# Side-chain changes in a minibinder for gluconate 2-dehydrogenase subunit 3

The starting design is an 82-residue helical minibinder, modelled against gluconate 2-dehydrogenase subunit 3 from Bacillaceae.

Target sequence: MVTSSMSCKWPYTTQMNFMAVVDALIPSSVIMFNCGCTVQHGGLSLSIWEYLLMSLDSLPVPLTEETSQLLDLSAFYLYKKRYPLSFFIYHTHTSKALFSTLSRKDRLRAIELLENLKVPLDILPVPYKNNPSLLQIMIDSLYQLTFFGYYSEWYGYGETRLNSPAFRYLRTYPVSWTYTGYPGPSFGYRDFRGFLLKMEDLKQE

Starting design: SKEERREMVKEVIEVVENNPEAEDLIAKLKERIKESKDAGNQAKAFGYDLLLFMVKQEAIGGKLKEFQPLFVAWNKNWLARN

Structure prediction before any mutation:
């Protein structure tokens, strides 16, 4: 497994949640060959959660913590919906990194609850509280940032990627560009992959 | 609302298509962020801020020409599905 060291720039639980989002959207995969297997790197191996966190820190009012809380609330309501009797024994709606305890499939389902406004909006952290437009744009942005970060030069900057843009130096070629296909299936992954194939067709026109 | 999302998506397509050079696109995005804040439209300002982040990353890598058509097609696909 290729890993970047976790930054101390963000709380550990916040990083866990953003890693969980990226892992659900672009998971690693195992490709079987005639004499063995190899691993195609997912978004975790390419440090894409830091791309997301850096983007949210670029806002005039950073939203990293509020978005992490949003994800935890989505997980709380997914557990409540799926496991109502057993859930109340073991969890609270304020448990940090609860989203990261979900399976990949359930992480996508929790995100869908947010996207479809199927959680109470009045309990969301500011600025999401009673703000469905911002919430839905954030969900769209998480998809966009994850996929565009994955196919950008982000990983190639190595240890310099958290520096200001003028002090980023390309250390390696982005490994994602060498793959003939995407990491394994996910809801967002399949739509995005088909989208990229259309873009290649459009360029030749 | 869905209409607000559709309008935002149409606006980002227009901004990216009409500003192929990095300096022009960055300047236009900064202008749209200010306009959105002045109008009290937090969601629109947020969307433009995140697009500005992505554009800056792609411009530094010299990949803006590759980014722009992908971004436009992603958003046109969203409009077709919504």
């Amino acid at each position: 497994m290729v890993t970047s060291s976790m930054s101390c720039k963000w709380p550990y639980t916040t990083q866990m949640n953003f890693m969980a989002v990226v892992d659900a959207l672009i998971p690693s995969s195992v490709i079987m060959f005639n004499c063995g297997c190899t691993v195609q790197h997912g978004g975790l191996s390419l440090s894409i959660w830091e791309y997301l966190l850096m983007s949210l820190d670029s806002l005039p009012v950073p939203l990293t913590e509020e978005t992490s809380q949003l994800l935890d609330l989505s997980a709380f309501y997914l557990y409540k919906k799926r496991y109502p009797l057993s859930f109340f024994i073991y969890h609270t709606h304020t448990s940090k990194a609860l989203f990261s305890t979900l399976s990949r499939k359930d992480r996508l389902r929790a995100i869908e609850l947010l996207e479809n406004l199927k959680v109470p909006l009045d309990i969301l952290p500011v600025p999401y509280k009673n703000n469905p437009s911002l919430l839905q744009i954030m969900i769209d942005s998480l998809y966009q940032l994850t996929f565009f970060g994955y196919y950008s030069e982000w990983y190639g900057y190595g240890e310099t990627r958290l520096n200001s843009p003028a002090f980023r130096y390309l250390r390696t070629y982005p490994v994602s560009w060498t793959y003939t296909g995407y990491p394994g299936p996910s809801f967002g992954y399949r739509d995005f992959r088909g989208f990229l194939l259309k873009m290649e067709d459009l360029k030749q026109e | 609302s869905k209409e607000e999302r559709r309008e935002m998506v149409k606006e980002v397509i227009e901004v990216v298509e009409n500003n192929p050079e990095a300096e022009d696109l960055i300047a236009k995005l900064k202008e749209r962020i200010k306009e959105s804040k002045d109008a009290g439209n937090q969601a629109k300002a947020f969307g433009y801020d995140l697009l500005l982040f992505m554009v800056k990353q792609e411009a530094i890598g010299g990949k803006l020409k590759e980014f722009q058509p992908l971004f436009v097609a992603w958003n046109k696909n969203w409009l077709a599905r919504n």

The binder's third helix lays Phe46 and Leu50 on a hydrophobic stretch of the target that includes Leu59, Leu134 and Leu145. Its fourth helix gathers Phe67, Phe71 and Trp74 around target Phe148, while Arg5 of its first helix forms a salt bridge with target Asp140.

Every structure and outcome here is a computed prediction, untested by experiment. Each design makes one change to the parent, meaning the best binder so far.

## Phe46→Glu

Problem. Binder Phe46, in helix 3, rests against target Leu56, Leu59, Leu63, Leu134, Ile137 and Met138. Compared with the parent, does Phe46→Glu improve binding?

Solution. No, predicted binding declines sharply, and the parent stays. The binder can no longer be placed reliably on the target. The likely cause is the cost of burying a carboxylate among hydrophobic side chains that cannot compensate for its charge.

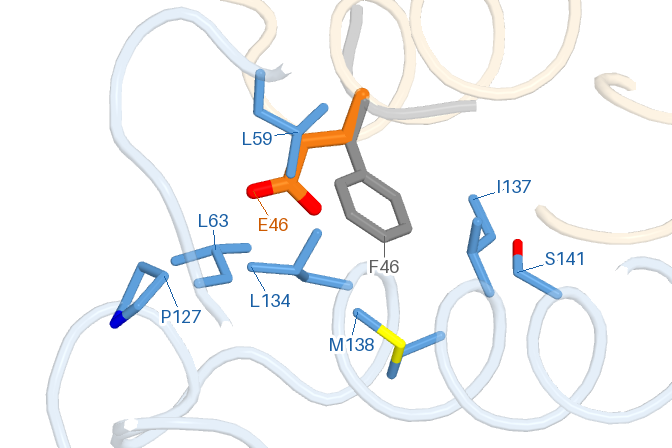
Phe46→Glu laid onto the parent's pose, with the old side chain gray, the new one orange, and target residues including Leu59, Leu63 and Leu134 blue. In every panel, a dashed line is a polar contact in that particular model; the description keeps to bonds found in a majority of the models.

## Met8→Phe

Problem. Binder Met8, in helix 1, makes no lasting contact with the target. Is Met8→Phe a gain or a loss for binding?

Solution. Seemingly a large gain in predicted binding, and this design becomes the parent. Phe8 grazes target Ile137, while binder Lys63 loses its salt bridge to target Glu153. So light a contact hardly explains the gain; perhaps the rigid ring also steadies the binder's own helices.

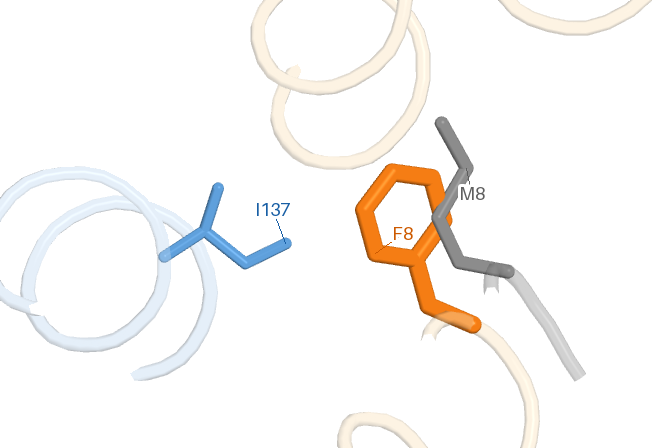
Met8→Phe beside target Ile137.

## Phe71→Leu

Problem. Binder Phe71, in helix 4, leans on target Phe148. In what direction, if any, does Phe71→Leu move binding?

Solution. Downward, the prediction says, so Phe71 stays. Leucine still meets target Phe148, but binder Asn75 loses a hydrogen bond to target Gln144. The larger aromatic side chain may hold this part of the helix in a better position.

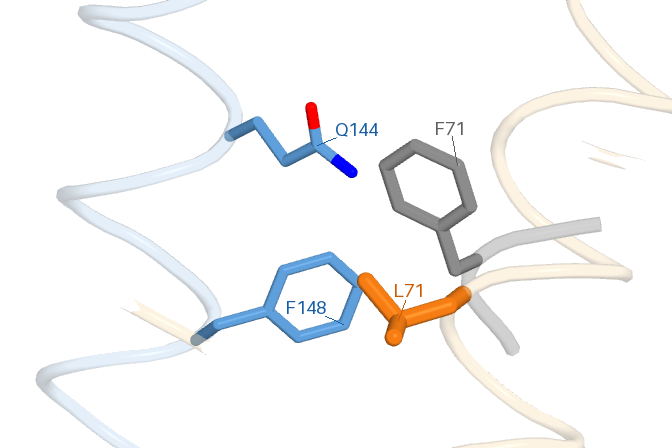
Phe71→Leu with target Gln144 and Phe148.

## Ile60→Ala

Problem. Binder Ile60, in helix 3, sits against Pro165 in a target loop. How does binding shift if the binder takes on Ile60→Ala?

Solution. It is expected to strengthen, and Ala60 is carried forward. Alanine only brushes the proline, and binder Gln57 loses contact with target Tyr51, so added packing is not the explanation. Alanine favors helices more than β-branched isoleucine does, and it may also fit more easily beside the loop.

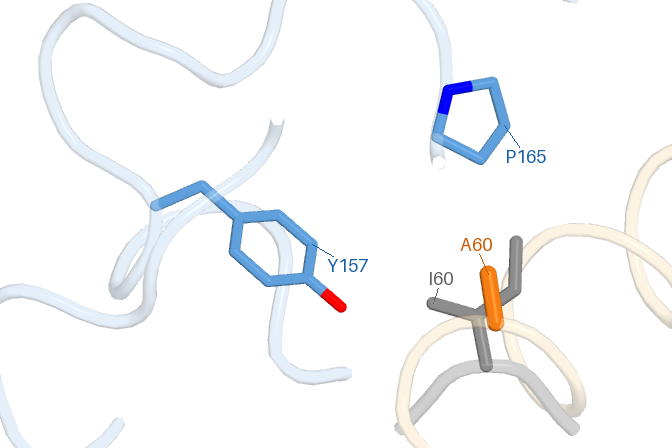
Ile60→Ala near target Tyr157 and Pro165.

## Glu58→Asp

Problem. Binder Glu58, in helix 3, lies just within reach of target Phe148 and Ser152. Does the Glu58→Asp design bind better than the parent?

Solution. No, computed binding falls steeply, leaving no dependable placement, and the change is dropped. The faint original contacts do not account for this. Aspartate holds its charge closer to the backbone and is a poorer helix former, so it may unsettle the main binding helix.

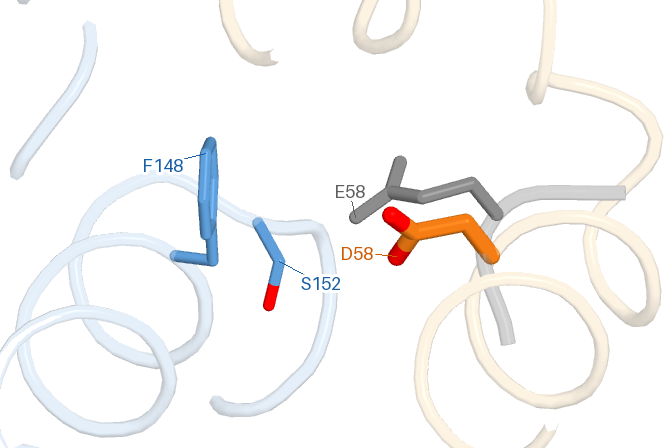
Glu58→Asp with target Phe148 and Ser152.

## Phe53→Leu

Problem. Binder Phe53, in helix 3, covers Tyr51, Met54 and Ser55 on a target helix. Does Phe53→Leu count as a gain or a loss?

Solution. Seemingly a heavy loss in modelled binding, so the parent keeps Phe53. How the altered binder would sit is uncertain. Leucine is hydrophobic too, which suggests that this surface needs the reach and flat face of the ring.

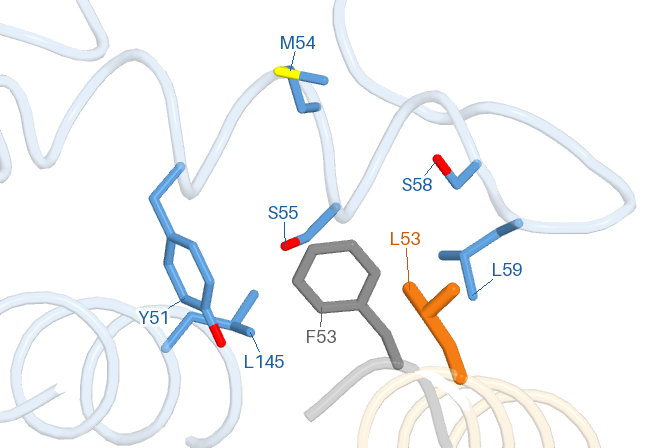
Phe53→Leu among target residues including Tyr51, Met54 and Ser55.

## Gln57→Arg

Problem. Binder Gln57, in helix 3, forms a hydrogen bond with target Arg168. Which way, if any, does Gln57→Arg move binding?

Solution. Far downward in the prediction, and Gln57 remains. No trustworthy complex emerges. Glutamine's side chain can accept a hydrogen bond from the target's arginine, whereas a second arginine cannot, and it probably brings unwelcome bulk and positive charge as well.

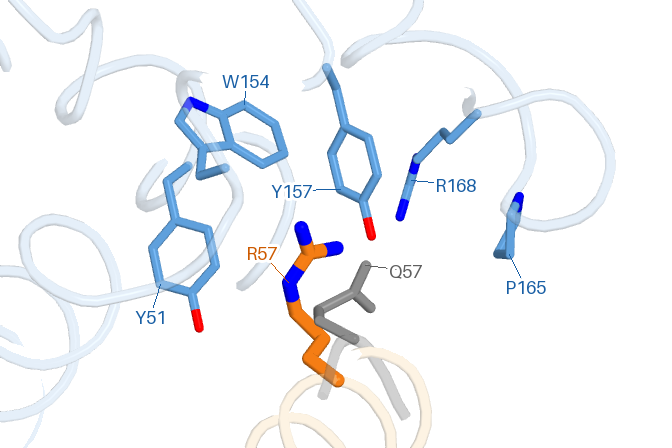
Gln57→Arg with target Tyr51, Trp154, Tyr157, Pro165 and Arg168.

## Phe46→Val

Problem. In the current parent, Phe46 of helix 3 touches target Leu56, Leu59, Leu63, Leu134 and Met138. How does binding shift with Phe46→Val?

Solution. It is predicted to strengthen, making this design the parent. Valine keeps the contacts with target Leu59, Leu63 and Leu134. Elsewhere, binder Ser1 gains a hydrogen bond to target Gln136, and binder Met54 reaches target Gln144. Binder Gln42 trades a hydrogen bond to target Asn131 for contact with target Pro127, and binder Leu70 leaves target Phe195.

Taken with the glutamate result, this suggests that the patch needs a hydrophobic partner, and that a compact one lets the binder settle more favorably.

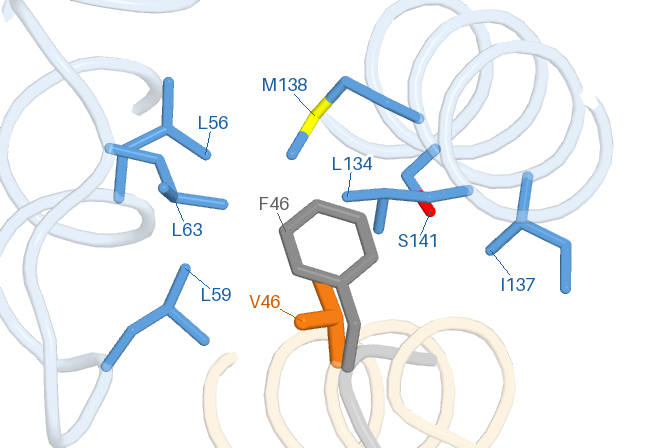
Phe46→Val among target residues including Leu56, Leu59, Leu63, Leu134 and Met138.

## Ala73→Ile

Problem. Binder Ala73, in helix 4, makes glancing contact with target Phe195. Does Ala73→Ile improve on the parent's binding?

Solution. No, predicted binding declines greatly, and Ala73 is retained. The design finds no convincing position on the target. There may be too little room here for a larger side chain, which would push helix 4 away from its partners.

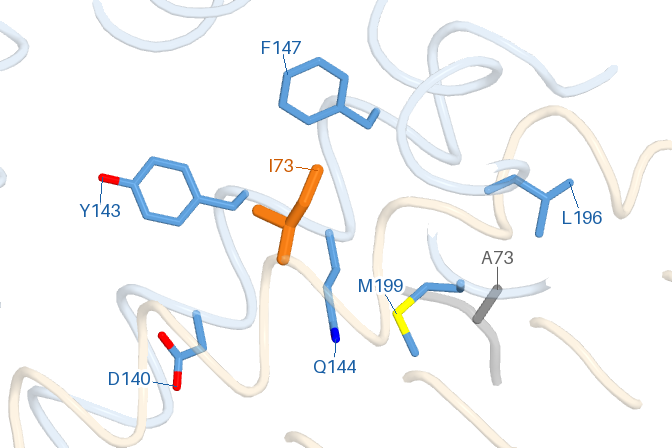
Ala73→Ile laid onto the parent's pose, with target residues including Tyr143, Phe147 and Leu196.

## Gln57→His

Problem. Binder Gln57, in helix 3, now touches target Tyr51 as well as hydrogen-bonding to target Arg168. Is Gln57→His a gain or a loss?

Solution. Seemingly a large loss in computed binding, so the parent stands. Histidine keeps both interactions and adds packing against target Trp154 and Arg168. Farther away, binder Ser1 loses its hydrogen bond to target Gln136, and binder Gln42 parts from target Pro127. The local contacts do not explain the drop, though accommodating the stiff ring may shift the whole binder.

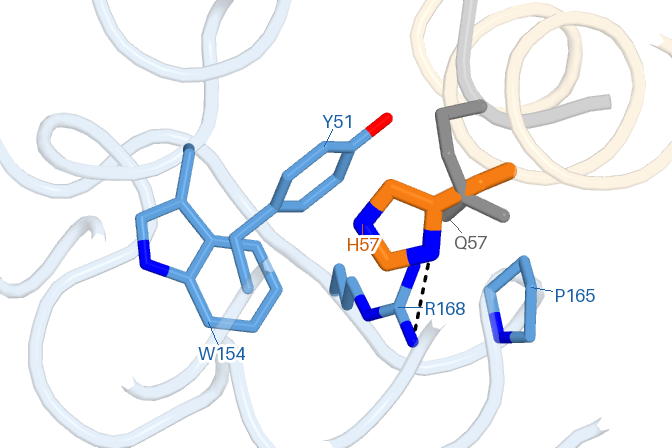
Gln57→His with target Tyr51, Trp154, Pro165 and Arg168.

## Met54→Glu

Problem. The binder's Met54, in helix 3, nestles against target Gln144, Leu145 and Phe148. In what direction, if any, does Met54→Glu move binding?

Solution. In neither: predicted binding stays about level, and the parent is kept. Glutamate hydrogen-bonds to target Gln144 and still touches Leu145, though no longer Phe148. Binder Asn75 loses its own bond to target Gln144, and binder Gln57 leaves target Tyr51. The new polar interaction plausibly offsets these losses.

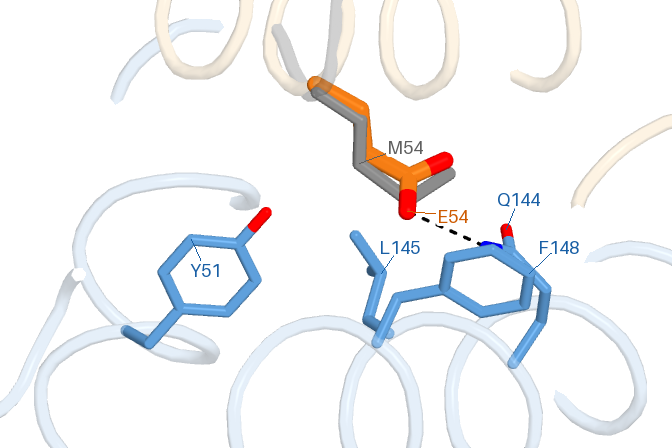
Binder Met54→Glu with target Tyr51, Gln144, Leu145 and Phe148.

## Met54→Phe

Problem. The parent still has Met54 in helix 3, against target Gln144, Leu145 and Phe148. How does binding shift if it takes on Met54→Phe?

Solution. It is expected to weaken, so methionine stays. The ring keeps only target Phe148, although binder Leu50 gains contact with target Ser141 and binder Phe67 with target Ser152. Flexible methionine and glutamate both reach target Gln144 and Leu145, so the space seems to suit a slender chain better than a ring.

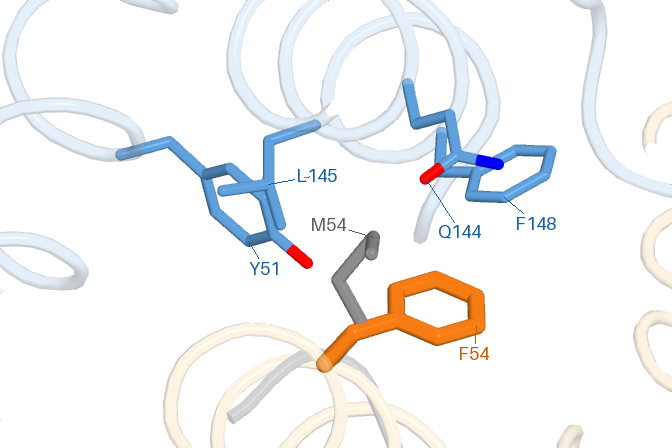
Binder Met54→Phe with target Tyr51, Gln144, Leu145 and Phe148.

## Glu58→Met

Problem. Binder Glu58, in helix 3, only skims target Phe148 and Ser152. Compared with the parent, does Glu58→Met improve binding?

Solution. No, modelled binding is on a par, and Glu58 stays. Methionine settles against target Ser152, while binder Ser1 loses its hydrogen bond to target Gln136. The negative charge appears dispensable, which supports the idea that aspartate's trouble lies in its shortness or its poor fit to a helix.

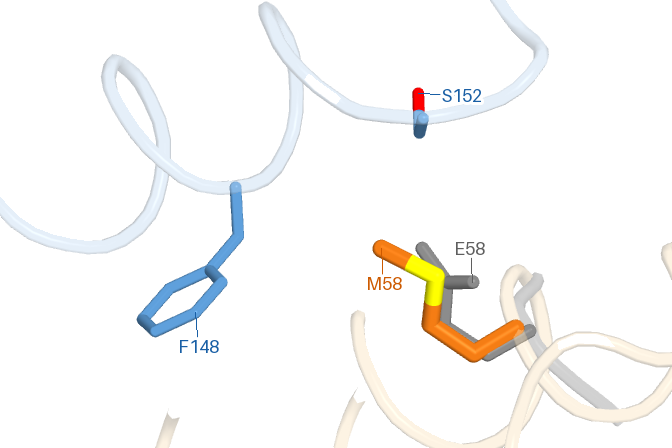
Glu58→Met with target Phe148 and Ser152.

## Lys63→Glu

Problem. Binder Lys63, in helix 4, lies against target Glu153. Is Lys63→Glu a gain or a loss for binding?

Solution. Seemingly neither; the prediction is a wash, and the change is not kept. The new glutamate touches target Glu153 and Trp177, bringing two negative charges close together. The parent has no salt bridge here to lose, and water or the added packing may soften the repulsion.

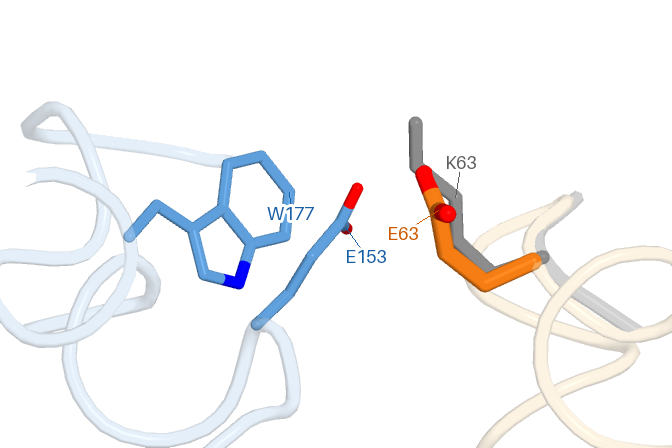
Lys63→Glu with target Glu153 and Trp177.

## Ala73→Leu

Problem. Binder Ala73, in helix 4, just reaches target Phe195. Which way, if any, does Ala73→Leu move binding?

Solution. Steeply downward, as computed, and alanine stays. No reliable bound arrangement is found. Leucine suits helices well yet shares isoleucine's fate, so bulk is a likelier cause than β-branching.

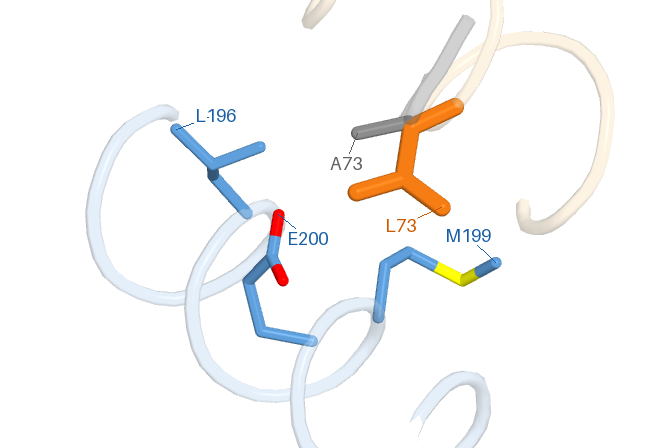
Ala73→Leu laid onto the parent's pose, with target Leu196, Met199 and Glu200.

## What this target wants from a binder

The best design overall carries Met8→Phe, Ile60→Ala and Phe46→Val. Its interface is modelled with confidence, and it is predicted to bind far better than the start.

Final design: SKEERREFVKEVIEVVENNPEAEDLIAKLKERIKESKDAGNQAKAVGYDLLLFMVKQEAAGGKLKEFQPLFVAWNKNWLARN

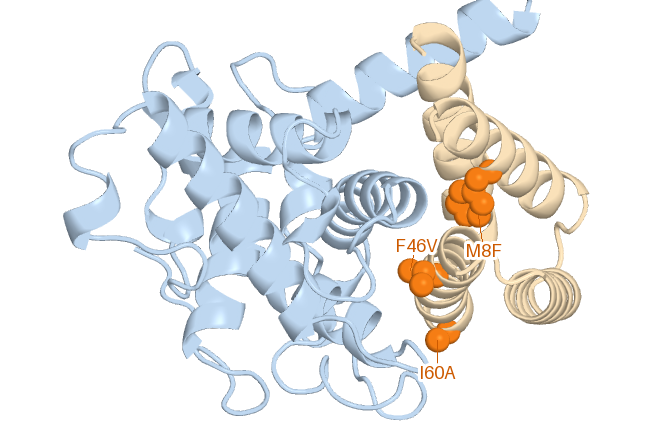
The whole final complex, with the target pale blue, the binder pale orange, and side chains that differ from the start as orange spheres.

The predictions favor a largely hydrophobic interface carried by binder helices 3 and 4. They prefer compact, nonpolar valine at position 46 against the target's leucines, and phenylalanine at 53 against target Tyr51 and at 71 against target Phe148. Binder Leu50, Phe67 and Trp74 also pack in the interface, though none is varied here, and helix 1 benefits from phenylalanine at 8.

They also favor glutamine at binder position 57, facing target Arg168, small alanines at 60 and 73, and long, flexible side chains at 54 and 58. The sign of the charge at 63 seems to matter little.

The predictions argue against negative charge at binder position 46, leucine at 53 or 71, phenylalanine at 54, arginine or histidine at 57, aspartate at 58, and added bulk at 73.